The starting design is a 126-residue nanobody that sits with its CDR1 and CDR3 loops against the β-strands of Hfq, an RNA-binding protein from Bacillus.

Target: MRITRQNSQDEYYEQLKQKKENVIIIFKNGFRISGQVIGIDRFTVLLMVNGKQQLIYKNAISTLTTY

Starting design: QVQLVESGGGLVQAGGSLRLSCAASGRTFFLFAMGWFRQAQGKEREFVATIDLTSGGTYYTNSVKGRFTISRDDATNTVYLQMNSLKPEDTAIYYCAAARTSVSSAAQFTSQVAYWGQGTQVTVSS

Here is the predicted structure of the unmutated complex.
């Protein structure tokens, strides 16, 4: 079995979802947001930010870090 | 977790100046915008100014443009509101606010406020 870069990203996102991690996301345009991961699908990350859900497309993300 | 503490309020004559400070303490690394609101007696809280902590972009309500300047000191996690040419209409409790997202407008900041300070009174006498 070969693990590709996409499979490693999928595993990381699944761990974030299962642990409901707190993250900082840096977007490709430089904007930042912090919140808790509450959902992941093939193309998106759903964050909870101050009681509001924000849907983020994975391809807009430059960097994601947990805290 | 995050505390915002305002200072610098007081009584000043019309035409005078005050500088408000807001120090953020606690876990501040996930805050990406800070700013000020005010509430005059009998009125709703209104947006005054915000600074985006990522870009340094600043945004103001129209009634304070040219008179108020928001700025920051990243070393101390402090934002300032320099208030010049004060008018009696500026009399209000001024609240510091912070958001967990970068912002590019007053409306965006207003919708994203996650933390509030306790407020500091500014009174402008005629």
């Amino acid at each position: 079995m070969r693990i590709t870069r996409q499979n490693s990203q999928d595993e990381y996102y699944e761990q974030l979802k299962q642990k409901k991690e707190n993250v900082i996301i840096i977007f490709k345009n430089g904007f930042r947001i912090s919140g808790q991961v509450i959902g992941i699908d093939r193309f998106t990350v759903l964050l909870m930010v101050n009681g509001k859900q924000q849907l983020i497309y994975k391809n807009a993300i430059s960097t994601l870090t947990t805290y | 977790q995050v505390q915002l503490v305002e200072s610098g309020g007081g009584l000043v004559q019309a035409g005078g100046s005050l500088r408000l400070s807001c120090a953020a303490s606690g876990r501040t690394f996930f805050l990406f915008a800070m700013g000020w609101f005010r509430q005059a007696q009998g009125k709703e809280r209104e947006f005054v100014a915000t600074i985006d902590l990522t870009s340094g972009g600043t945004y103001y309500t129209n009634s304070v443009k040219g008179r108020f300047t928001i700025s920051r000191d990243d070393a101390t996690n402090t934002v300032y509101l320099q208030m010049n040419s004060l008018k009696p209409e500026d009399t209000a409790i001024y609240y510091c606010a912070a958001a967990r997202t970068s912002v590019s407008s007053a409306a965006q900041f207003t919708s994203q406020v996650a933390y509030w300070g306790q407020g500091t009174q500014v009174t402008v006498s005629s």

Numbering runs sequentially along each chain, not by an antibody scheme. In CDR1, F29, F30 and F32 together cover target I24, R32, I33, S34 and Y67. In CDR3, R100 and S102 pair backbone to backbone with target S34 and R32, while S111 through A114 reach target N50, K52 and Q54. All structures and binding changes here come from a computational model assessing predicted interfaces, not from measurement.

The first design swaps F to M at position 30, where the phenylalanine rests against target S34 and Y67 and hydrogen-bonds to S34 through its backbone. Predicted binding is improved, and M30 is carried forward. Methionine keeps the backbone bond and the Y67 contact. Binder F32 now takes over the packing against S34, while binder S104 leaves target F31. A more flexible side chain may let CDR1 settle better.

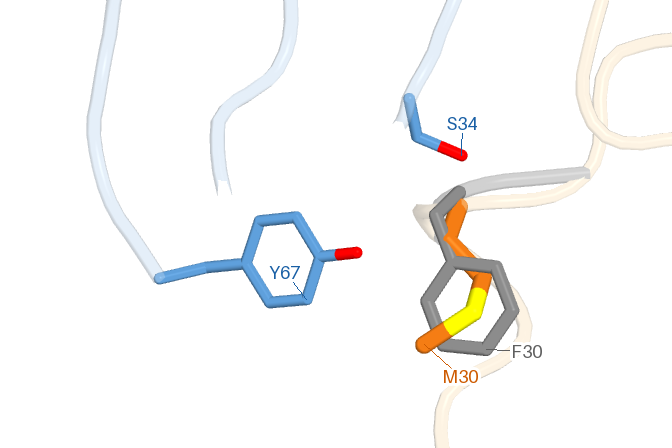
F to M at position 30 beside target S34 and Y67, with the old side chain gray, the new one orange and target residues blue. The close-ups each come from a single predicted structure, whose polar contacts are dashed; some don't hold up in repeat predictions, and the text doesn't count them.

In CDR3, the next swap is S to L at position 102. The serine lies against target F31 and hydrogen-bonds to the backbone of target R32. Predicted binding is greatly reduced relative to the best design so far. The model cannot place this variant reliably, so its contacts are unknown, but leucine is plausibly too bulky where the two backbones come so close.

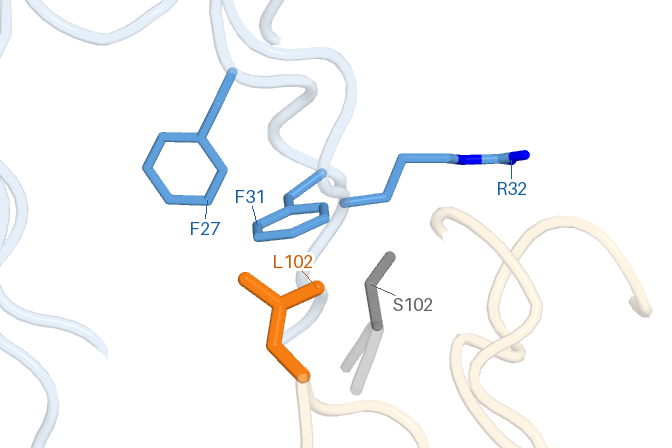
S to L at position 102, with target F27, F31 and R32.

Binder F29 spans target I24 and Y67, and a design changes it, F to V at position 29. This is predicted to be very harmful. Valine reaches only Y67, and binder F32 loses its contact with target S34. The short, branched side chain probably cannot fill the space the ring occupied, hydrophobic though it is.

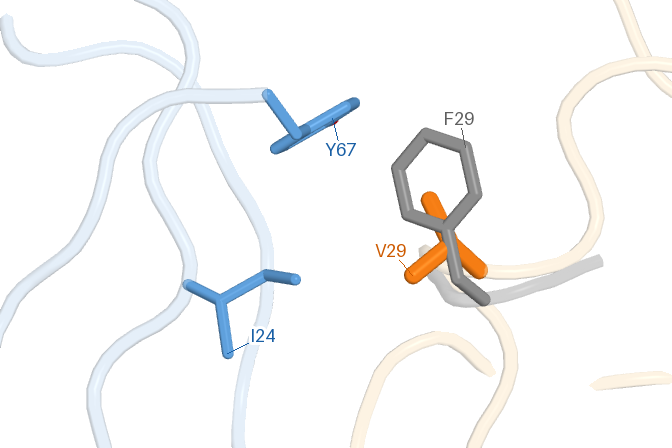
F to V at position 29, near target I24 and Y67.

Swapping F to Y at position 32 adds a hydroxyl to a ring nestled among target I24, R32, I33 and S34. Predicted binding is sharply reduced. Tyrosine holds on to R32 and I33 but loses I24 and S34, which suggests that the ring has to shift to make room for the polar group.

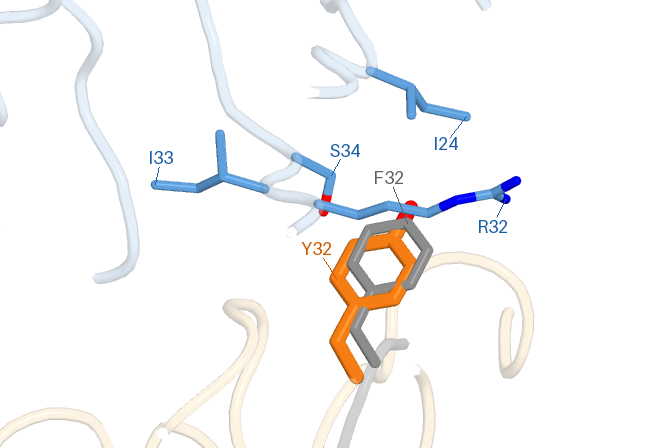
F to Y at position 32, among target I24, R32, I33 and S34.

A charge reversal follows, R to E at position 100. Besides pairing its backbone with target S34, the arginine makes further hydrogen bonds to S34 and target Y67. The swap is predicted to be harmful. Glutamate retains only the backbone pairing, although binder S104 returns to target F31. The likely cost is the hydrogen bonding that arginine's long, donor-rich side chain supplied.

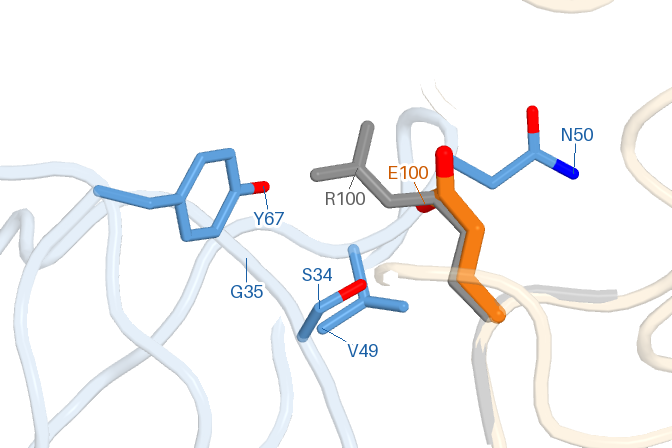
R to E at position 100, with target S34, G35, V49, N50 and Y67.

Another design takes S to Y at position 102, replacing the serine that touches target F31 and bonds to the backbone of target R32. Predicted binding is much reduced, and no dependable pose emerges. Tyrosine could in principle stack with F31 and still has a hydroxyl, but like leucine it probably needs more room than this spot allows.

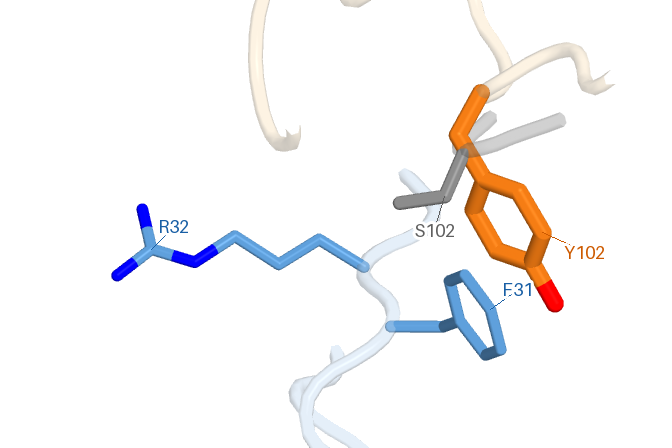
S to Y at position 102, beside target F31 and R32.

With F to L at position 32, an aliphatic side chain replaces the ring that contacts target I24, R32, I33 and S34. The model predicts this to be very harmful and finds no convincing placement for the nanobody. Hydrophobicity alone seems insufficient here, and the ring's broad, flat face may be what fits the strand surface.

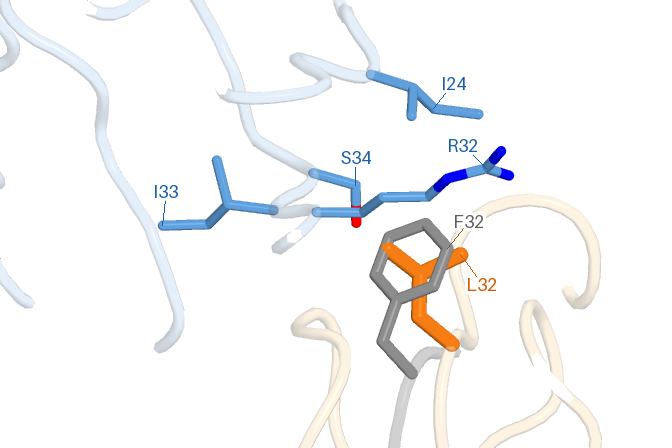
F to L at position 32, with target I24, R32, I33 and S34.

Farther along CDR3 comes S to D at position 111, where the serine's backbone hydrogen-bonds to target K52. Predicted binding is essentially unchanged, and the serine stays. Aspartate preserves that bond and adds a salt bridge to K52. The charge pair may only repay the cost of drawing both groups away from water, as often happens on protein surfaces.

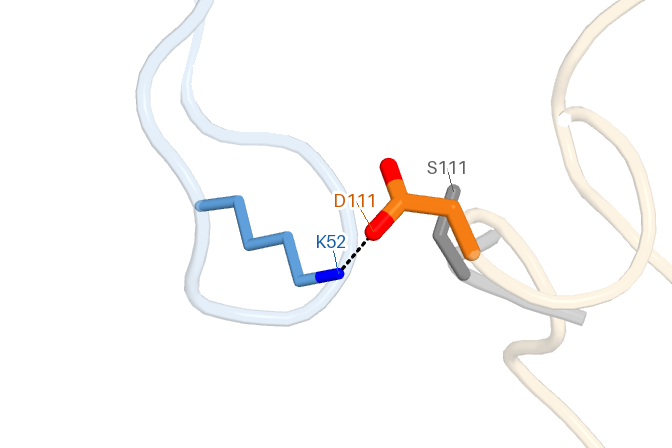
S to D at position 111, next to target K52.

Aspartate is also tried in CDR1, F to D at position 32, in place of the ring lying on target I24 and R32 through S34. Predicted binding is severely reduced. There is no trustworthy pose to inspect, but a small carboxylate would presumably give up the ring's packing and put a charge against nonpolar surface, whatever attraction R32 might offer.

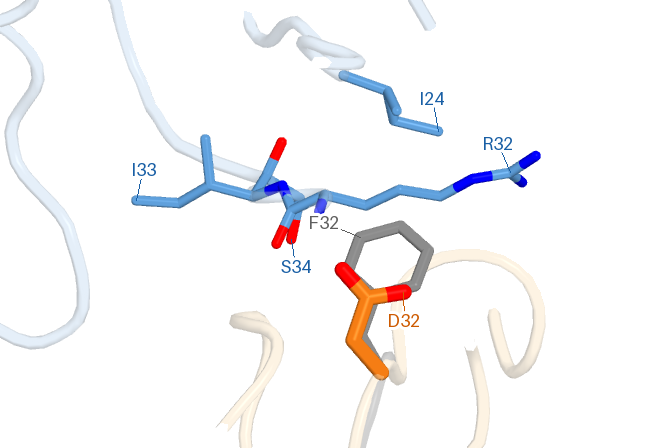
F to D at position 32, overlaid on the earlier design's pose, with target I24, R32, I33 and S34.

The swap F to V at position 32 offers those same target residues a compact, branched hydrophobe instead of the ring. It is predicted to be strongly harmful, and the binding geometry is left uncertain. Valine is probably too short to bridge from target I24 to the strand carrying R32. Taken with tyrosine, leucine and aspartate, this points to a need for both the shape and the nonpolar character of phenylalanine.

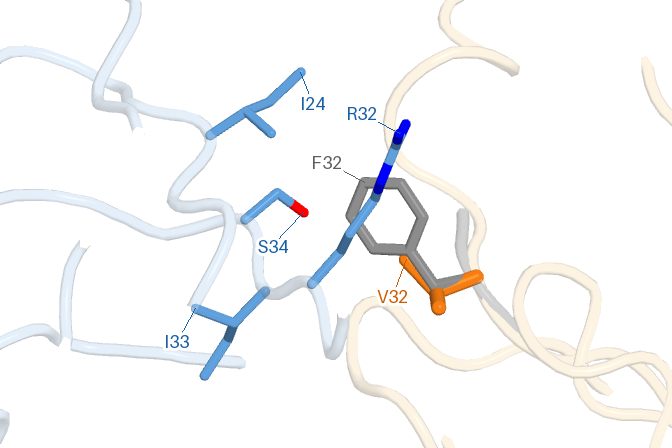
F to V at position 32, superimposed on the earlier design's pose, with target I24, R32, I33 and S34.

Next is F to H at position 29, exchanging the ring that touches target I24 and Y67 for a smaller, more polar one. Predicted binding is reduced. Histidine stays against Y67 but misses I24. The penalty is milder than with valine, perhaps because a flat ring preserves more of the fit against the tyrosine.

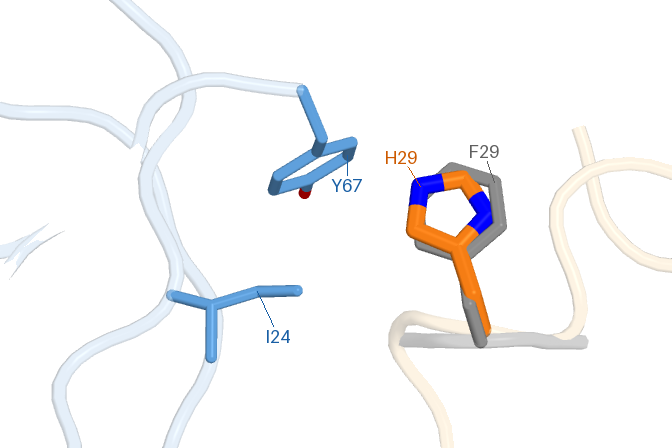
F to H at position 29, alongside target I24 and Y67.

A further design swaps M to T at position 30. The methionine leans on target Y67, with its backbone bonded to target S34. The change is predicted to be helpful, making this the best design so far. Threonine keeps both interactions and also packs against S34. Nearby, binder R27 gains contact with Y67, while binder F29 lets go of target I24. Since predicted binding improves from phenylalanine to methionine to threonine, less bulk here may help the loop close around Y67.

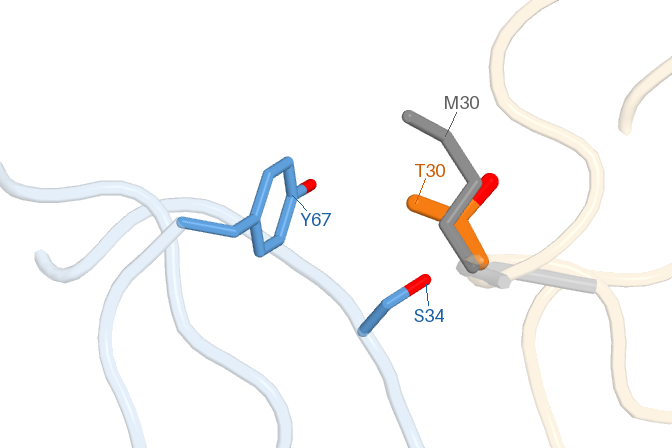
M to T at position 30, with target S34 and Y67.

On this T30 background comes F to K at position 29, where the ring now contacts only target Y67. Predicted binding is reduced. Lysine merely grazes target I24 and Y67, and binder F32 slips off target S34. A flexible, charged chain seems a poor substitute for a ring that covers Y67 and may also steady the loop.

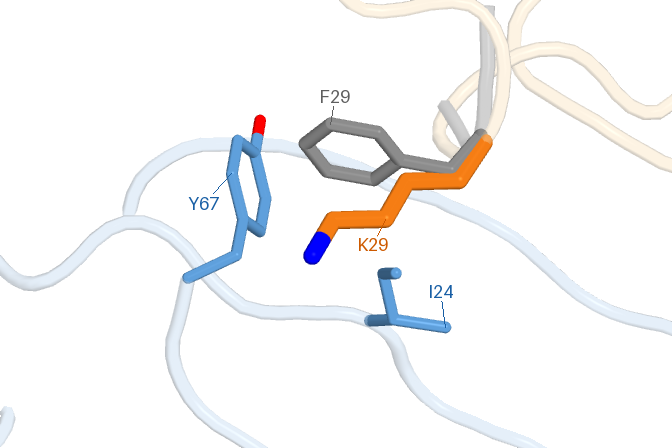
F to K at position 29, shown with target I24 and Y67.

The swap T to Q at position 101 alters a residue that touches target I33 and hydrogen-bonds to the backbone of target R32. It is predicted to be harmless but brings no clear gain, so threonine is retained. Glutamine keeps the I33 contact and bonds to target Q54 instead of R32, apparently an even trade.

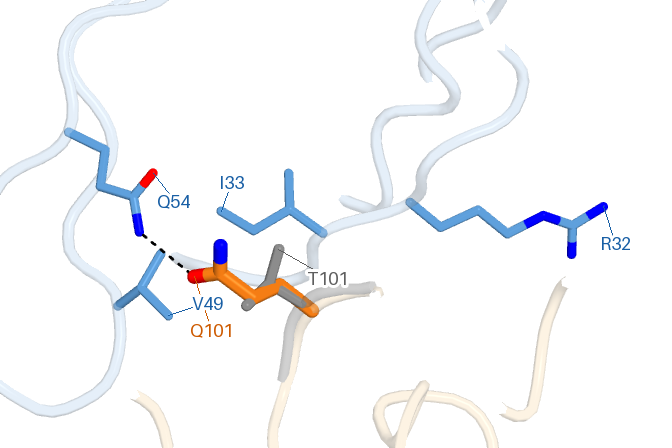
T to Q at position 101, among target R32, I33, V49 and Q54.

Then comes Q to M at position 108, whose glutamine only brushes target F31. Predicted binding is reduced. Methionine makes no consistent contact with the target, and hydrogen bonds disappear elsewhere: from binder R100 and T101 to the backbone of target S34 and R32, respectively, and from binder Q112 to target Q54. The residue's own contacts do not explain the result, but glutamine may help hold CDR3 in shape.

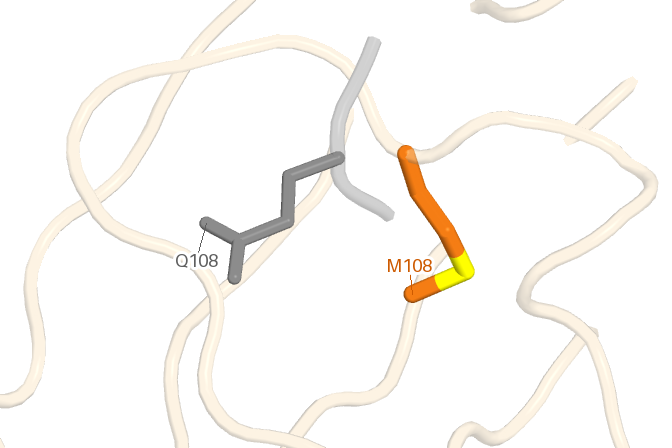
Q to M at position 108, with the old binder laid onto the new pose and no target residue near enough to draw.

In the swap R to I at position 100, the outgoing arginine hydrogen-bonds to target S34 and Y67 and lies against S34 and target V49. The change is predicted to be harmful. Isoleucine keeps the backbone pairing and the packing, and even reaches target N50, but arginine's other hydrogen bonds are gone. Binder F32 also loses S34, and binder T101 loses its bond to target R32. As with glutamate, the missing side-chain donors are a likely cause.

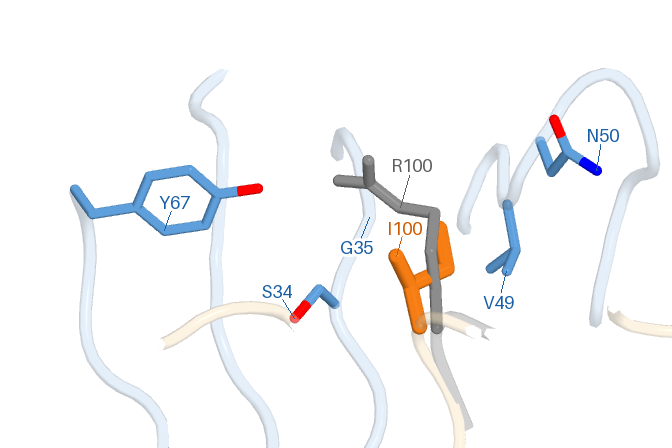
R to I at position 100, beside target S34, G35, V49, N50 and Y67.

The best design overall differs from the start only by F to T at position 30, reached by way of methionine. Its predicted binding is greatly improved over the starting design, though the model is only moderately confident in the interface.

Final design: QVQLVESGGGLVQAGGSLRLSCAASGRTFTLFAMGWFRQAQGKEREFVATIDLTSGGTYYTNSVKGRFTISRDDATNTVYLQMNSLKPEDTAIYYCAAARTSVSSAAQFTSQVAYWGQGTQVTVSS

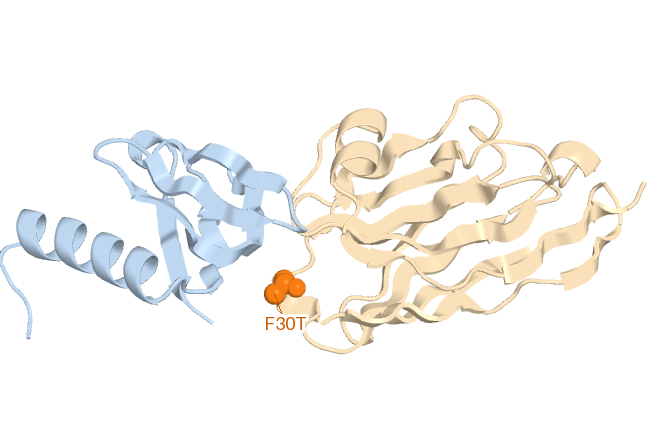
The whole final complex, with Hfq pale blue, the nanobody pale orange and the changed side chain, T30, as orange spheres.

For this surface of Hfq, the predictions favor a binder that pairs its CDR3 backbone with the target strand from R32 to S34 and covers target I24 and Y67 with CDR1. In CDR1, they call for phenylalanine at position 32, where even tyrosine or leucine is very costly, and at position 29, against Y67. Between these rings, position 30 does best with compact threonine. In CDR3, they favor arginine at 100 for its hydrogen bonds to target S34 and Y67, and small serine at 102, where the backbones meet.

There is some latitude at binder positions 101 and 111, although neither a redirected hydrogen bond nor an added salt bridge improves predicted binding. The swaps to avoid are those that shrink or add polarity to the rings at 29 and 32, put bulk at 102, or remove the side-chain donors at 100. The predictions also favor keeping glutamine over methionine at 108, a position that hardly meets the target yet may support the residues that do.